Side-chain edits at an antibody interface with a phage tail assembly chaperone-like protein

A phenylalanine on a short helix, ringed by heavy-chain side chains, was the most distinctive residue of the site. It belonged to a phage tail assembly chaperone-like domain-containing protein from Pseudomonas, the target of an antibody Fv. All structures here were computed, and every effect on binding is a prediction drawn from them, not a measurement.

The target sequence, possibly a single domain of the protein, was: MSVEMKYYKRPDGIGLPFAFHADGSQDAFILPGLVLMTDAEVQEHIERVTAPQALPADSERQWRDAELAALIWLRDRHRDQLEIGVATTLTAEQFSELLVFMQALRDWPQSEAFPDSAQRPVAPPWIADQSQ

The starting Fv was: VH: QVQLQQSGAEVKKPGESLKISCEASGYSFTYYIIGWVRQMPGKGLEWMGIINPGNSATRYSPPFQGQVTITADRSITTAYLEWSSLKASDTAMYYCARDYGYFGPGDFDPWGQGTLVTVSS VL: DIQMTQSPDSLAVSLGERATINCESSQTLRSSNYGIELLAWYQQKPGQPPKLLISWALVRFSGVPDRFSGSGSGTSFTLTISSLQAEDVAVYYCQQSLSNHITFGQGTRLEIK

This is the structural model for those sequences.
């Protein structure tokens, strides 16, 4: 028959929980200072570690789509400013860099480095200074 | 870096005593259980037993109960496996491993590099 | 004690193909509460100590490539390598930790075909 388990955590919450038999047969191995977890804490931990994980390719496509969506307002603002004949907030060079970056994002799934998140296209640094 | 550094290879004769060591570093020694695993030449893995280094409690697999002694010295963060009288059938690779306990008893990471014990006349 | 039986004893698989290793236990490895399967998988490359791959039948240990996956429940478990790489040549062991006396399967030797 199955064995009932009880779970302990470190008091500071650092590291992973520890499992022992609930019948006391392993109590000599309960390390000093561990704190018994509640059922709710155990269930939350199990749900977190057993949750289905997205495939790396799916995660990278989601990241790419979110990045493109976050940049559309910059492109639209620049084009609107040109059309109405006012001074543009971005320089022509910055706008060109923006379009190149947006194209690199569109091409990301075709890259040999896809889906390695460490090899993602890198945004021009000035994008972080922009606010809507 | 968490490491388990084992003592060097041993060549012994039947009837001799032997104590091999497993020195832990990179973590608090009493925060984790240490286990010993035997691997006979060309064979699989066999769990020998465990020690709680904080209180010296031990548990042995039945074939090893009374055949070996597992101890620990907290002052030098070292676990030991000891035979009072070696047999030729004790020829094997011996690993120590840290039982970090997350998924239940016996989930071992890391392992020591192993100590080869050869017992022959 | 809980007996752990692996199959096959050895197999050869072509690079890039799927490898499947089975593990059977003599009794259920499912805890009576929380439904946790107390089964682990280890990889032992030639001349090296074992390395933990999978815990709880299905949870990859830190740093393990995602081509390794575990499945199964109760008494029947599977380790799958979705696209075999040259560095995956090893002996693979399942291990139960439900009992106070931990036991390993006899091992499965995986080779390149």
């Amino acid at each position: 028959m199955s064995v009932e388990m009880k779970y302990y955590k470190r008091p500071d919450g650092i590291g992973l929980p520890f499992a022992f038999h609930a019948d006391g047969s392993q109590d000599a191995f309960i390390l000093p200072g561990l704190v018994l977890m509640t059922d709710a804490e155990v269930q939350e931990h199990i749900e977190r570690v057993t949750a289905p994980q997205a495939l790396p390719a799916d995660s990278e496509r989601q990241w790419r789509d979110a990045e493109l969506a976050a940049l559309i307002w910059l492109r639209d603002r620049h084009r609107d400013q040109l059309e109405i004949g006012v001074a543009t907030t971005l320089t022509a060079e910055q706008f060109s860099e923006l379009l190149v970056f947006m194209q690199a994002l569109r091409d990301w799934p075709q890259s040999e480095a896809f889906p390695d998140s460490a090899q993602r296209p890198v945004a021009p640094p000035w994008i972080a200074d922009q606010s809507q | 870096q968490v490491q388990l550094q084992q003592s060097g290879a041993e060549v012994k004769k039947p009837g001799e005593s032997l104590k091999i060591s497993c020195e832990a570093s990179g973590y608090s020694f009493t925060y984790y259980i240490i286990g010993w695993v035997r691997q006979m030449p060309g064979k699989g893995l066999e769990w020998m037993g465990i020690i709680n280094p904080g209180n010296s409690a031990t548990r042995y697999s039945p074939p090893f109960q009374g055949q070996v002694t597992i101890t620990a010295d907290r002052s030098i963060t070292t676990a030991y496996l000891e035979w009072s009288s070696l047999k030729a059938s004790d020829t094997a690779m011996y690993y120590c491993a840290r039982d970090y306990g997350y998924f239940g008893p016996g989930d071992f990471d890391p392992w020591g590099q192993g100590t080869l014990v050869t017992v022959s006349s | 004690d809980i007996q752990m039986t692996q199959s096959p004893d050895s197999l050869a698989v072509s690079l890039g193909e799927r490898a499947t290793i089975n593990c059977e236990s003599s009794q259920t490895l499912r805890s009576s509460n929380y439904g946790i399967e107390l089964l682990a998988w280890y990889q032992q490359k030639p001349g090296q100590p074992p390395k933990l791959l999978i815990s709880w039948a299905l949870v990859r240990f830190s740093g393990v490539p995602d081509r390794f996956s575990g499945s199964g429940s109760g008494t029947s478990f599977t380790l799958t390598i979705s696209s075999l790489q040259a560095e995956d040549v090893a002996v693979y062991y399942c291990q139960q930790s439900l009992s106070n006396h931990i036991t390993f399967g006899q091992g499965t030797r995986l080779e390149i075909k």

Numbering runs sequentially along each chain and follows no antibody scheme. At the start, the phenylalanine, target F29, lay against heavy-chain I33, I50, N52, A57 and R59. The light chain met the target's N-terminal segment, from S2 to Y7, and the helix running from D39 to T50. Each mutant was built on, and compared with, the best design up to that point, termed the baseline.

1. The predicted effect of light-chain L38F + L98I on binding was favorable. In CDR-L1, leucine 38 had touched only target M5, whereas the broader phenylalanine ring also reached A19. In CDR-L3, isoleucine 98 kept the leucine's contact with target V3 and its backbone hydrogen bond to H21. Heavy-chain Y100 also came against target L16. Fuller coverage of the nonpolar strand surface may have helped, although this mutant could not separate the edits. Both were carried forward.

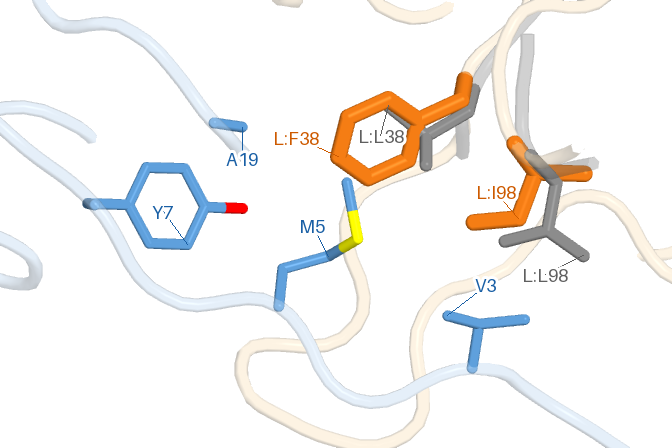
Light-chain L38F + L98I beside target V3, M5, Y7 and A19, with old side chains in gray, new ones in orange and target residues in blue. In every panel, a dashed line is a polar contact in that particular model; the text follows the consensus of the predictions, so the two can differ.

2. Carrying light-chain S32D, the binder was expected to attach about as firmly as the baseline. The aspartate kept this CDR-L1 position's backbone pairing with target V3, lay along S2, V3 and E4, and exchanged a hydrogen bond to the E4 backbone for one to S2. The trade appeared roughly even, and serine was retained.

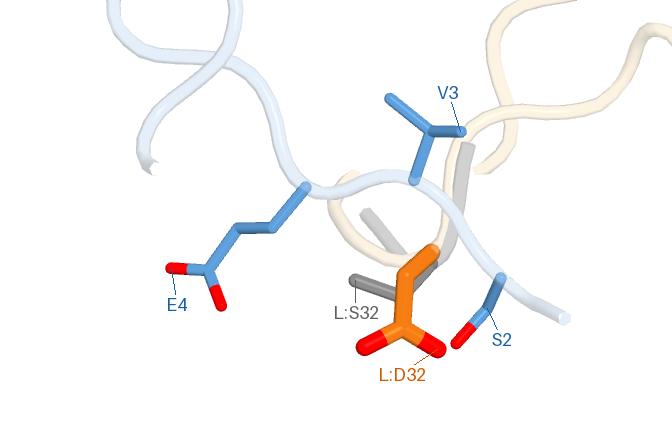
Light-chain S32D beside target S2, V3 and E4.

3. With light-chain Y34N in place, the binder was predicted to underperform the baseline. The CDR-L1 tyrosine had bridged target Y7 and the helix, resting against D39, V42, Q43 and I46 and hydrogen bonding to D39. Asparagine formed a hydrogen bond to Y7 but kept only I46 on the helix, probably because it was too short to span the gap. The edit was discarded.

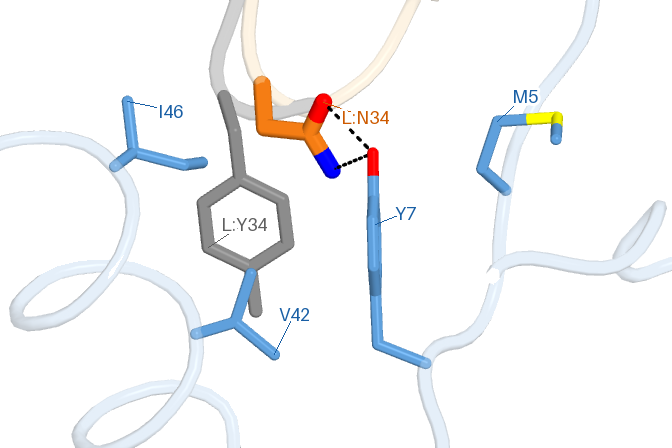
Light-chain Y34N near target M5, Y7, V42 and I46, with the earlier binder superimposed on the new pose.

4. For heavy-chain Y31D + I33L, the computed verdict was neutral. In CDR-H1, leucine 33 covered target F29 and L31 as isoleucine had. Aspartate 31 gave up the tyrosine's packing and backbone hydrogen bond with target R10, despite carrying the opposite charge to that arginine. Neighbouring heavy-chain Y32 acquired a hydrogen bond to R10, which may have compensated. Neither edit was kept.

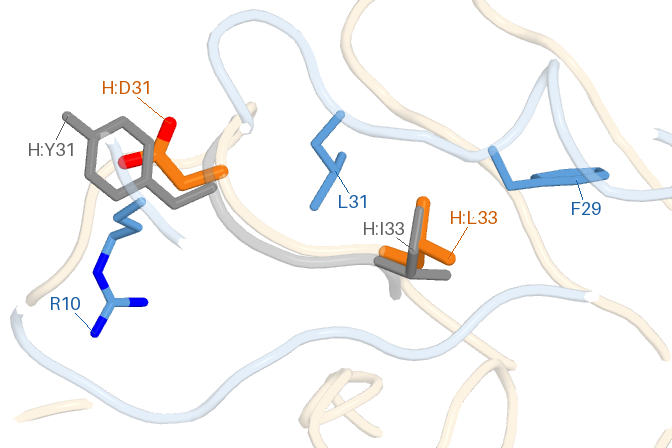
Heavy-chain Y31D + I33L with target R10, F29 and L31.

5. Modelled binding with heavy-chain N52D + light-chain I98L worsened. Aspartate 52 in CDR-H2 still touched target F29 but lost the asparagine's hydrogen bond to the A28 backbone, and heavy-chain I33 parted from target L31. The light-chain reversion left its own contacts intact. Asparagine can donate a side-chain hydrogen bond where aspartate normally cannot, a plausible explanation, although neither edit was tested alone. The baseline stood.

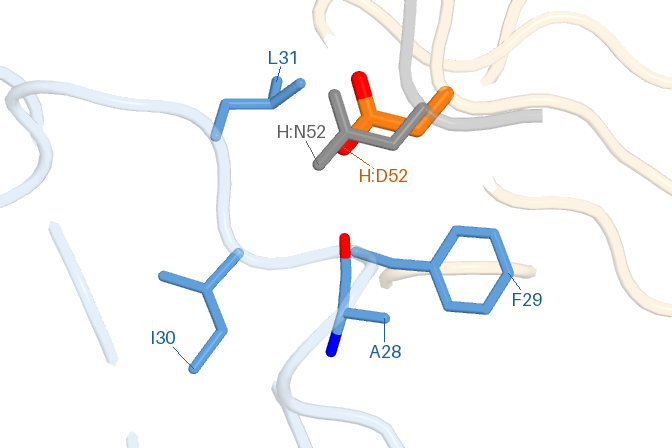
Heavy-chain N52D beside target A28, F29, I30 and L31.

6. The predicted affinity conferred by heavy-chain R59V roughly equalled that of the baseline. Valine preserved this CDR-H2 position's contact with target F29 but could not reproduce the arginine's hydrogen bond to the S25 backbone. That bond therefore seemed to add little, as is common where water competes for polar groups. Arginine stayed.

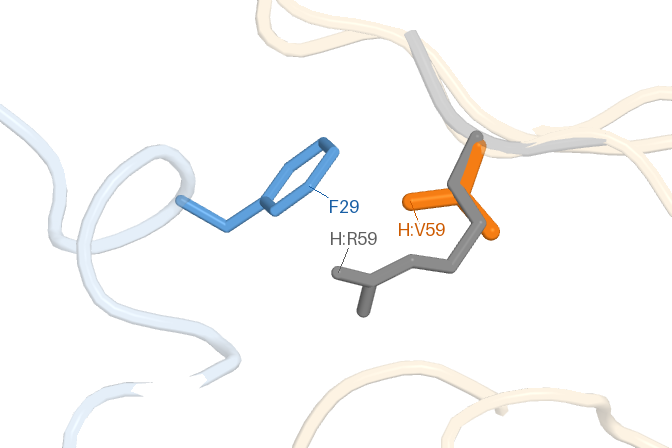
Heavy-chain R59V next to target F29, with the earlier binder overlaid on the new pose.

7. The computed effect of heavy-chain F103S on binding was favorable. The CDR-H3 phenylalanine had only grazed target A19, and serine did little more than brush F18 and A19. The clearer change was next door, where heavy-chain Y102 formed a main-chain hydrogen bond with the backbone of target P17. Removing a bulky, poorly engaged ring may have let the loop settle against the target. This mutant became the baseline.

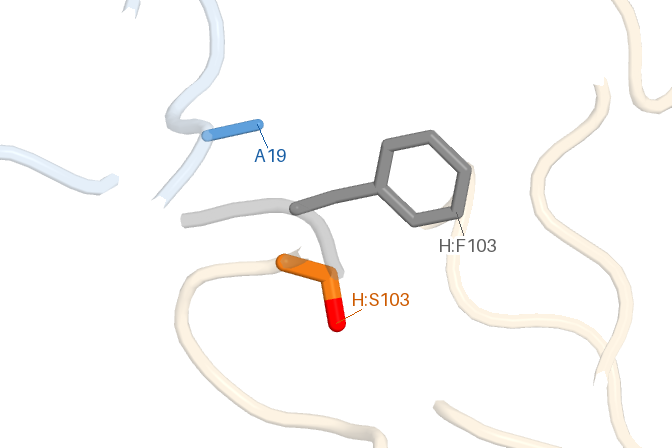
Heavy-chain F103S next to target A19.

8. Carrying light-chain F38L, the binder was predicted to attach less firmly. The restored leucine kept target M5 but fell short of A19, and the backbone bond between heavy-chain Y102 and target P17 disappeared. New contacts elsewhere with target R10 and Y7 evidently did not make up the difference. This reversion isolated position 38 and indicated that the phenylalanine contributed on its own, so it was retained.

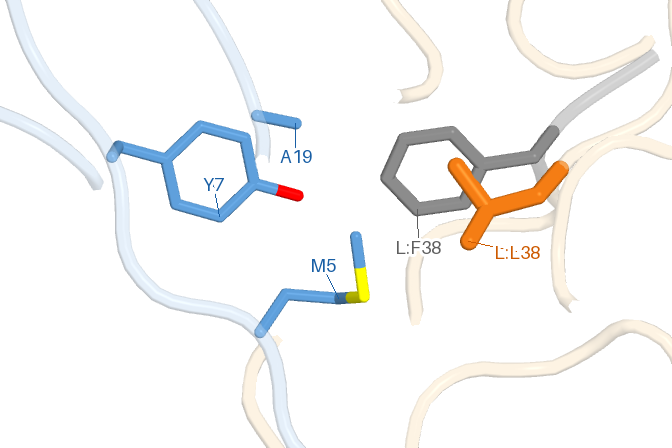
Light-chain F38L among target M5, Y7 and A19.

9. With light-chain Y34L + V59M in place, the modelled binder underperformed the baseline. Methionine 59 in CDR-L2 met target V49 just as valine had. Leucine 34 retained target Y7 and V42 but lost Q43, I46 and the hydrogen bond to D39, while heavy-chain Y102 again lost its bond to target P17. Hydrophobicity alone seemed insufficient at position 34, though the methionine may have shared the cost. Both edits were dropped.

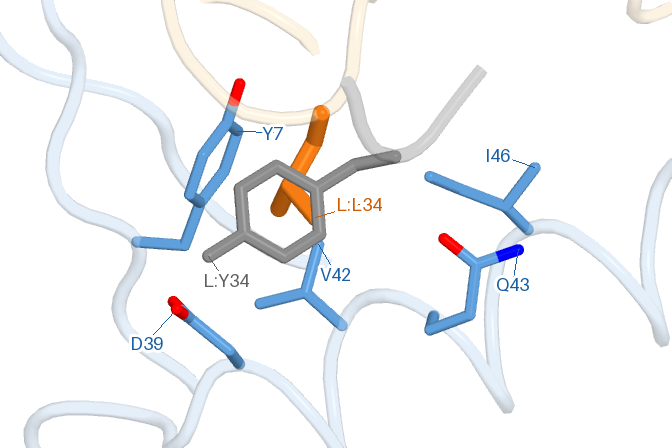
Light-chain Y34L with target Y7, D39, V42, Q43 and I46.

10. Heavy-chain R59W + light-chain S31Q was assessed as a loss in predicted binding. Tryptophan stayed against target F29 without the arginine's bond to S25, and heavy-chain A57 left target A28. Glutamine, replacing a loosely engaged CDR-L1 serine, packed against target M5 and Y7 and hydrogen bonded to Y7. Since valine had shed the same S25 bond harmlessly, the contacts offered no clear explanation. The baseline was unchanged.

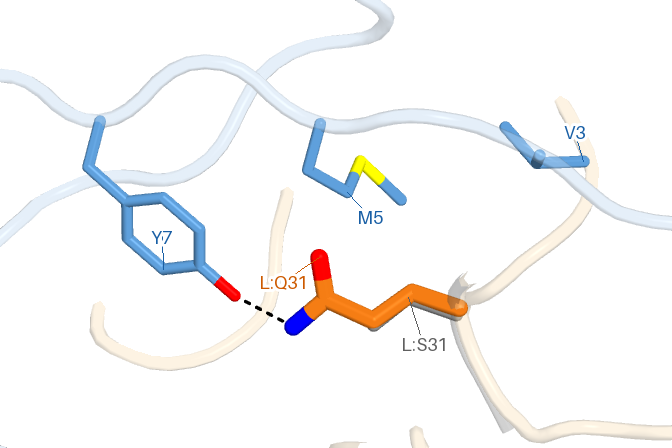
Light-chain S31Q beside target V3, M5 and Y7.

11. Predicted binding with heavy-chain G104S held steady. Serine preserved the CDR-H3 glycine's backbone pairing with target A19, adding contact with F20 and a backbone hydrogen bond to Q26. Losses elsewhere, including the contact between light-chain W56 and target I46, may have offset these additions. Glycine remained.

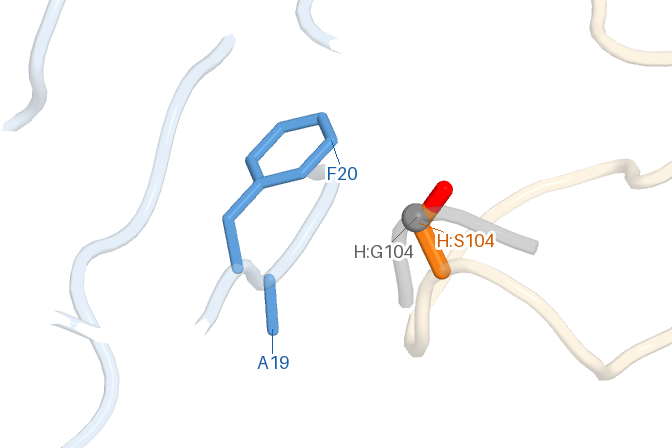
Heavy-chain G104S beside target A19 and F20.

12. The computed affinity conferred by heavy-chain I33P + light-chain Y34T trailed that of the baseline by a wide margin. Proline kept target L31 but lost F29, and nearby heavy-chain Y31 released target R10, perhaps because proline constrained the CDR-H1 backbone. Threonine touched and hydrogen bonded to target Y7 but made none of the tyrosine's helix contacts. Weakening separate regions at once may explain the size of the loss. Neither edit was adopted.

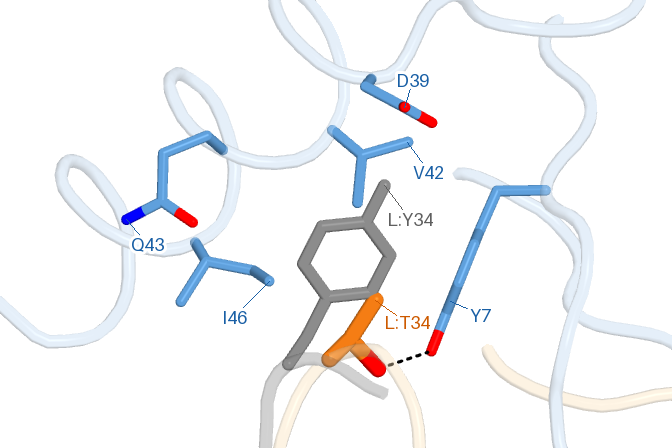
Light-chain Y34T with target Y7, D39, V42, Q43 and I46.

13. The modelled effect of heavy-chain G104Y on binding was neutral. The backbone pairing with target A19 again survived, and the ring reached F20, Q26 and F29. Glycine, serine and tyrosine thus performed alike, suggesting that this position worked through its main chain and gained little from extra packing. The baseline kept glycine.

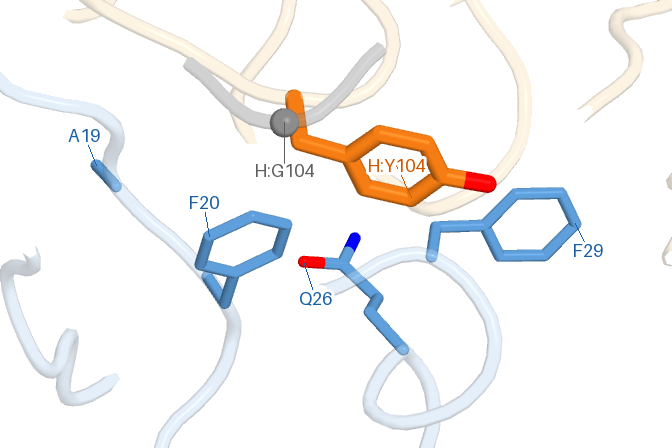
Heavy-chain G104Y among target A19, F20, Q26 and F29, with the earlier binder superimposed on the new pose.

14. Carrying heavy-chain A57T + light-chain N100T, the binder was expected to attach with much the same firmness. Threonine 57 rested on target A28 and F29 as alanine had. In CDR-L3, threonine 100 replaced the asparagine's hydrogen bonds to target S25 and Q26 with simple packing against Q26, a further sign that polar contacts to this loop were dispensable. The edits were not carried forward.

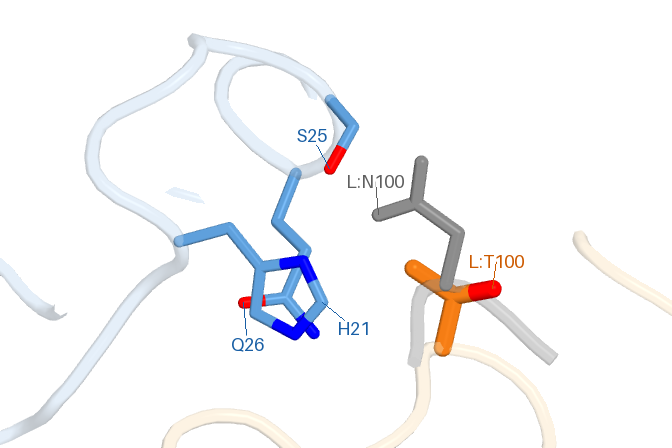
Light-chain N100T near target H21, S25 and Q26.

15. With heavy-chain Y32I in place, the binder matched the baseline in predicted binding. The tyrosine had lain against target R10 and F18, whereas isoleucine merely skimmed L31. Heavy-chain Y31 also lost target R10, while heavy-chain P105 gained contact with target Q26. The R10 edge of the site therefore appeared to contribute little. Tyrosine was retained.

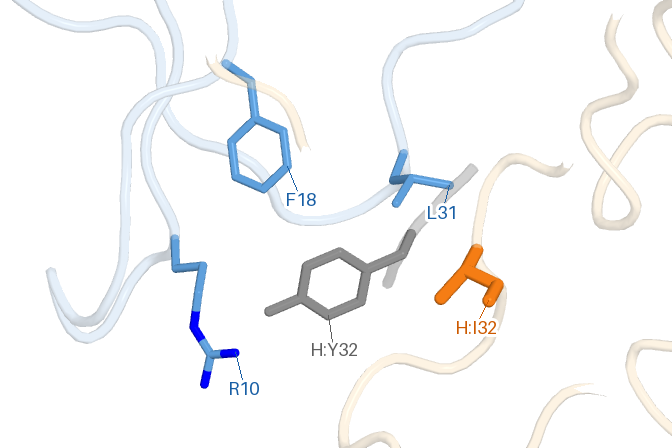
Heavy-chain Y32I with target R10, F18 and L31.

16. For heavy-chain P105N + light-chain F38K, the predicted verdict was a loss. Position 105 in CDR-H3 made only glancing contact with target Q26 before and after. Lysine 38 scarcely engaged target M5 and A19, which the phenylalanine had covered. A flexible, charged side chain probably suited that nonpolar patch poorly, although removing the proline may also have loosened CDR-H3. Both edits were set aside.

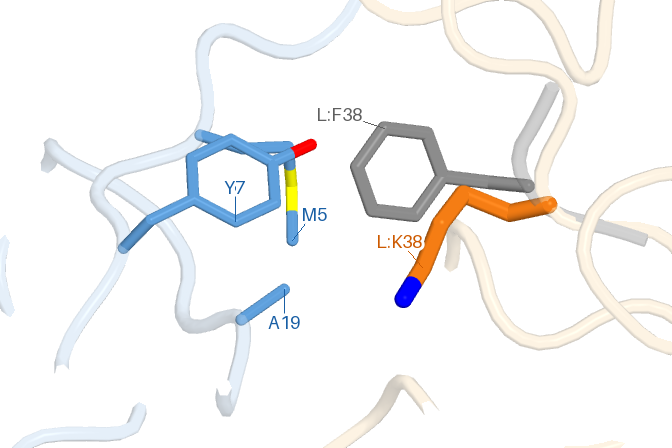
Light-chain F38K among target M5, Y7 and A19.

The best design overall was mutant 7, which combined light-chain L38F + L98I with heavy-chain F103S. Its predicted binding was far better than that of the starting Fv, and its interface was modelled with confidence.

Its sequence was: VH: QVQLQQSGAEVKKPGESLKISCEASGYSFTYYIIGWVRQMPGKGLEWMGIINPGNSATRYSPPFQGQVTITADRSITTAYLEWSSLKASDTAMYYCARDYGYSGPGDFDPWGQGTLVTVSS VL: DIQMTQSPDSLAVSLGERATINCESSQTLRSSNYGIEFLAWYQQKPGQPPKLLISWALVRFSGVPDRFSGSGSGTSFTLTISSLQAEDVAVYYCQQSISNHITFGQGTRLEIK

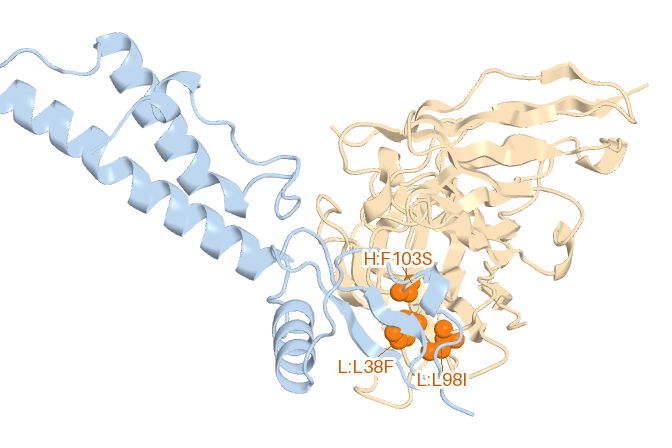
The whole final complex, with the target in pale blue, the binder in pale orange and side chains that differ from the start as orange spheres.

Against this target, the predictions favored aromatic side chains at light-chain positions 34 and 38. Tyrosine 34 had the length to bridge target Y7 and the helix, and a hydroxyl suited to D39. Phenylalanine 38 had the breadth to cover target M5 and A19. Every mutant that replaced either ring fared worse, which argued against short polar or aliphatic residues at 34 and against leucine or lysine at 38. Light-chain I98 accompanied the improvement, but its own contribution was never isolated.

On the heavy chain, the predictions favored a small serine over phenylalanine at 103, with the flanking Y102 and G104 pairing with the target backbone at P17 and A19. Around target F29, they were consistent with a branched hydrophobic residue at heavy-chain 33 and a hydrogen-bond donor at 52, although the case against proline and aspartate, respectively, rested on paired edits. Contacts with target R10 and S25 could be surrendered at little predicted cost, and added bulk at heavy-chain 104 brought no benefit. The favored binder kept its rings on the target's nonpolar surfaces and let CDR-H3 meet the target through its backbone.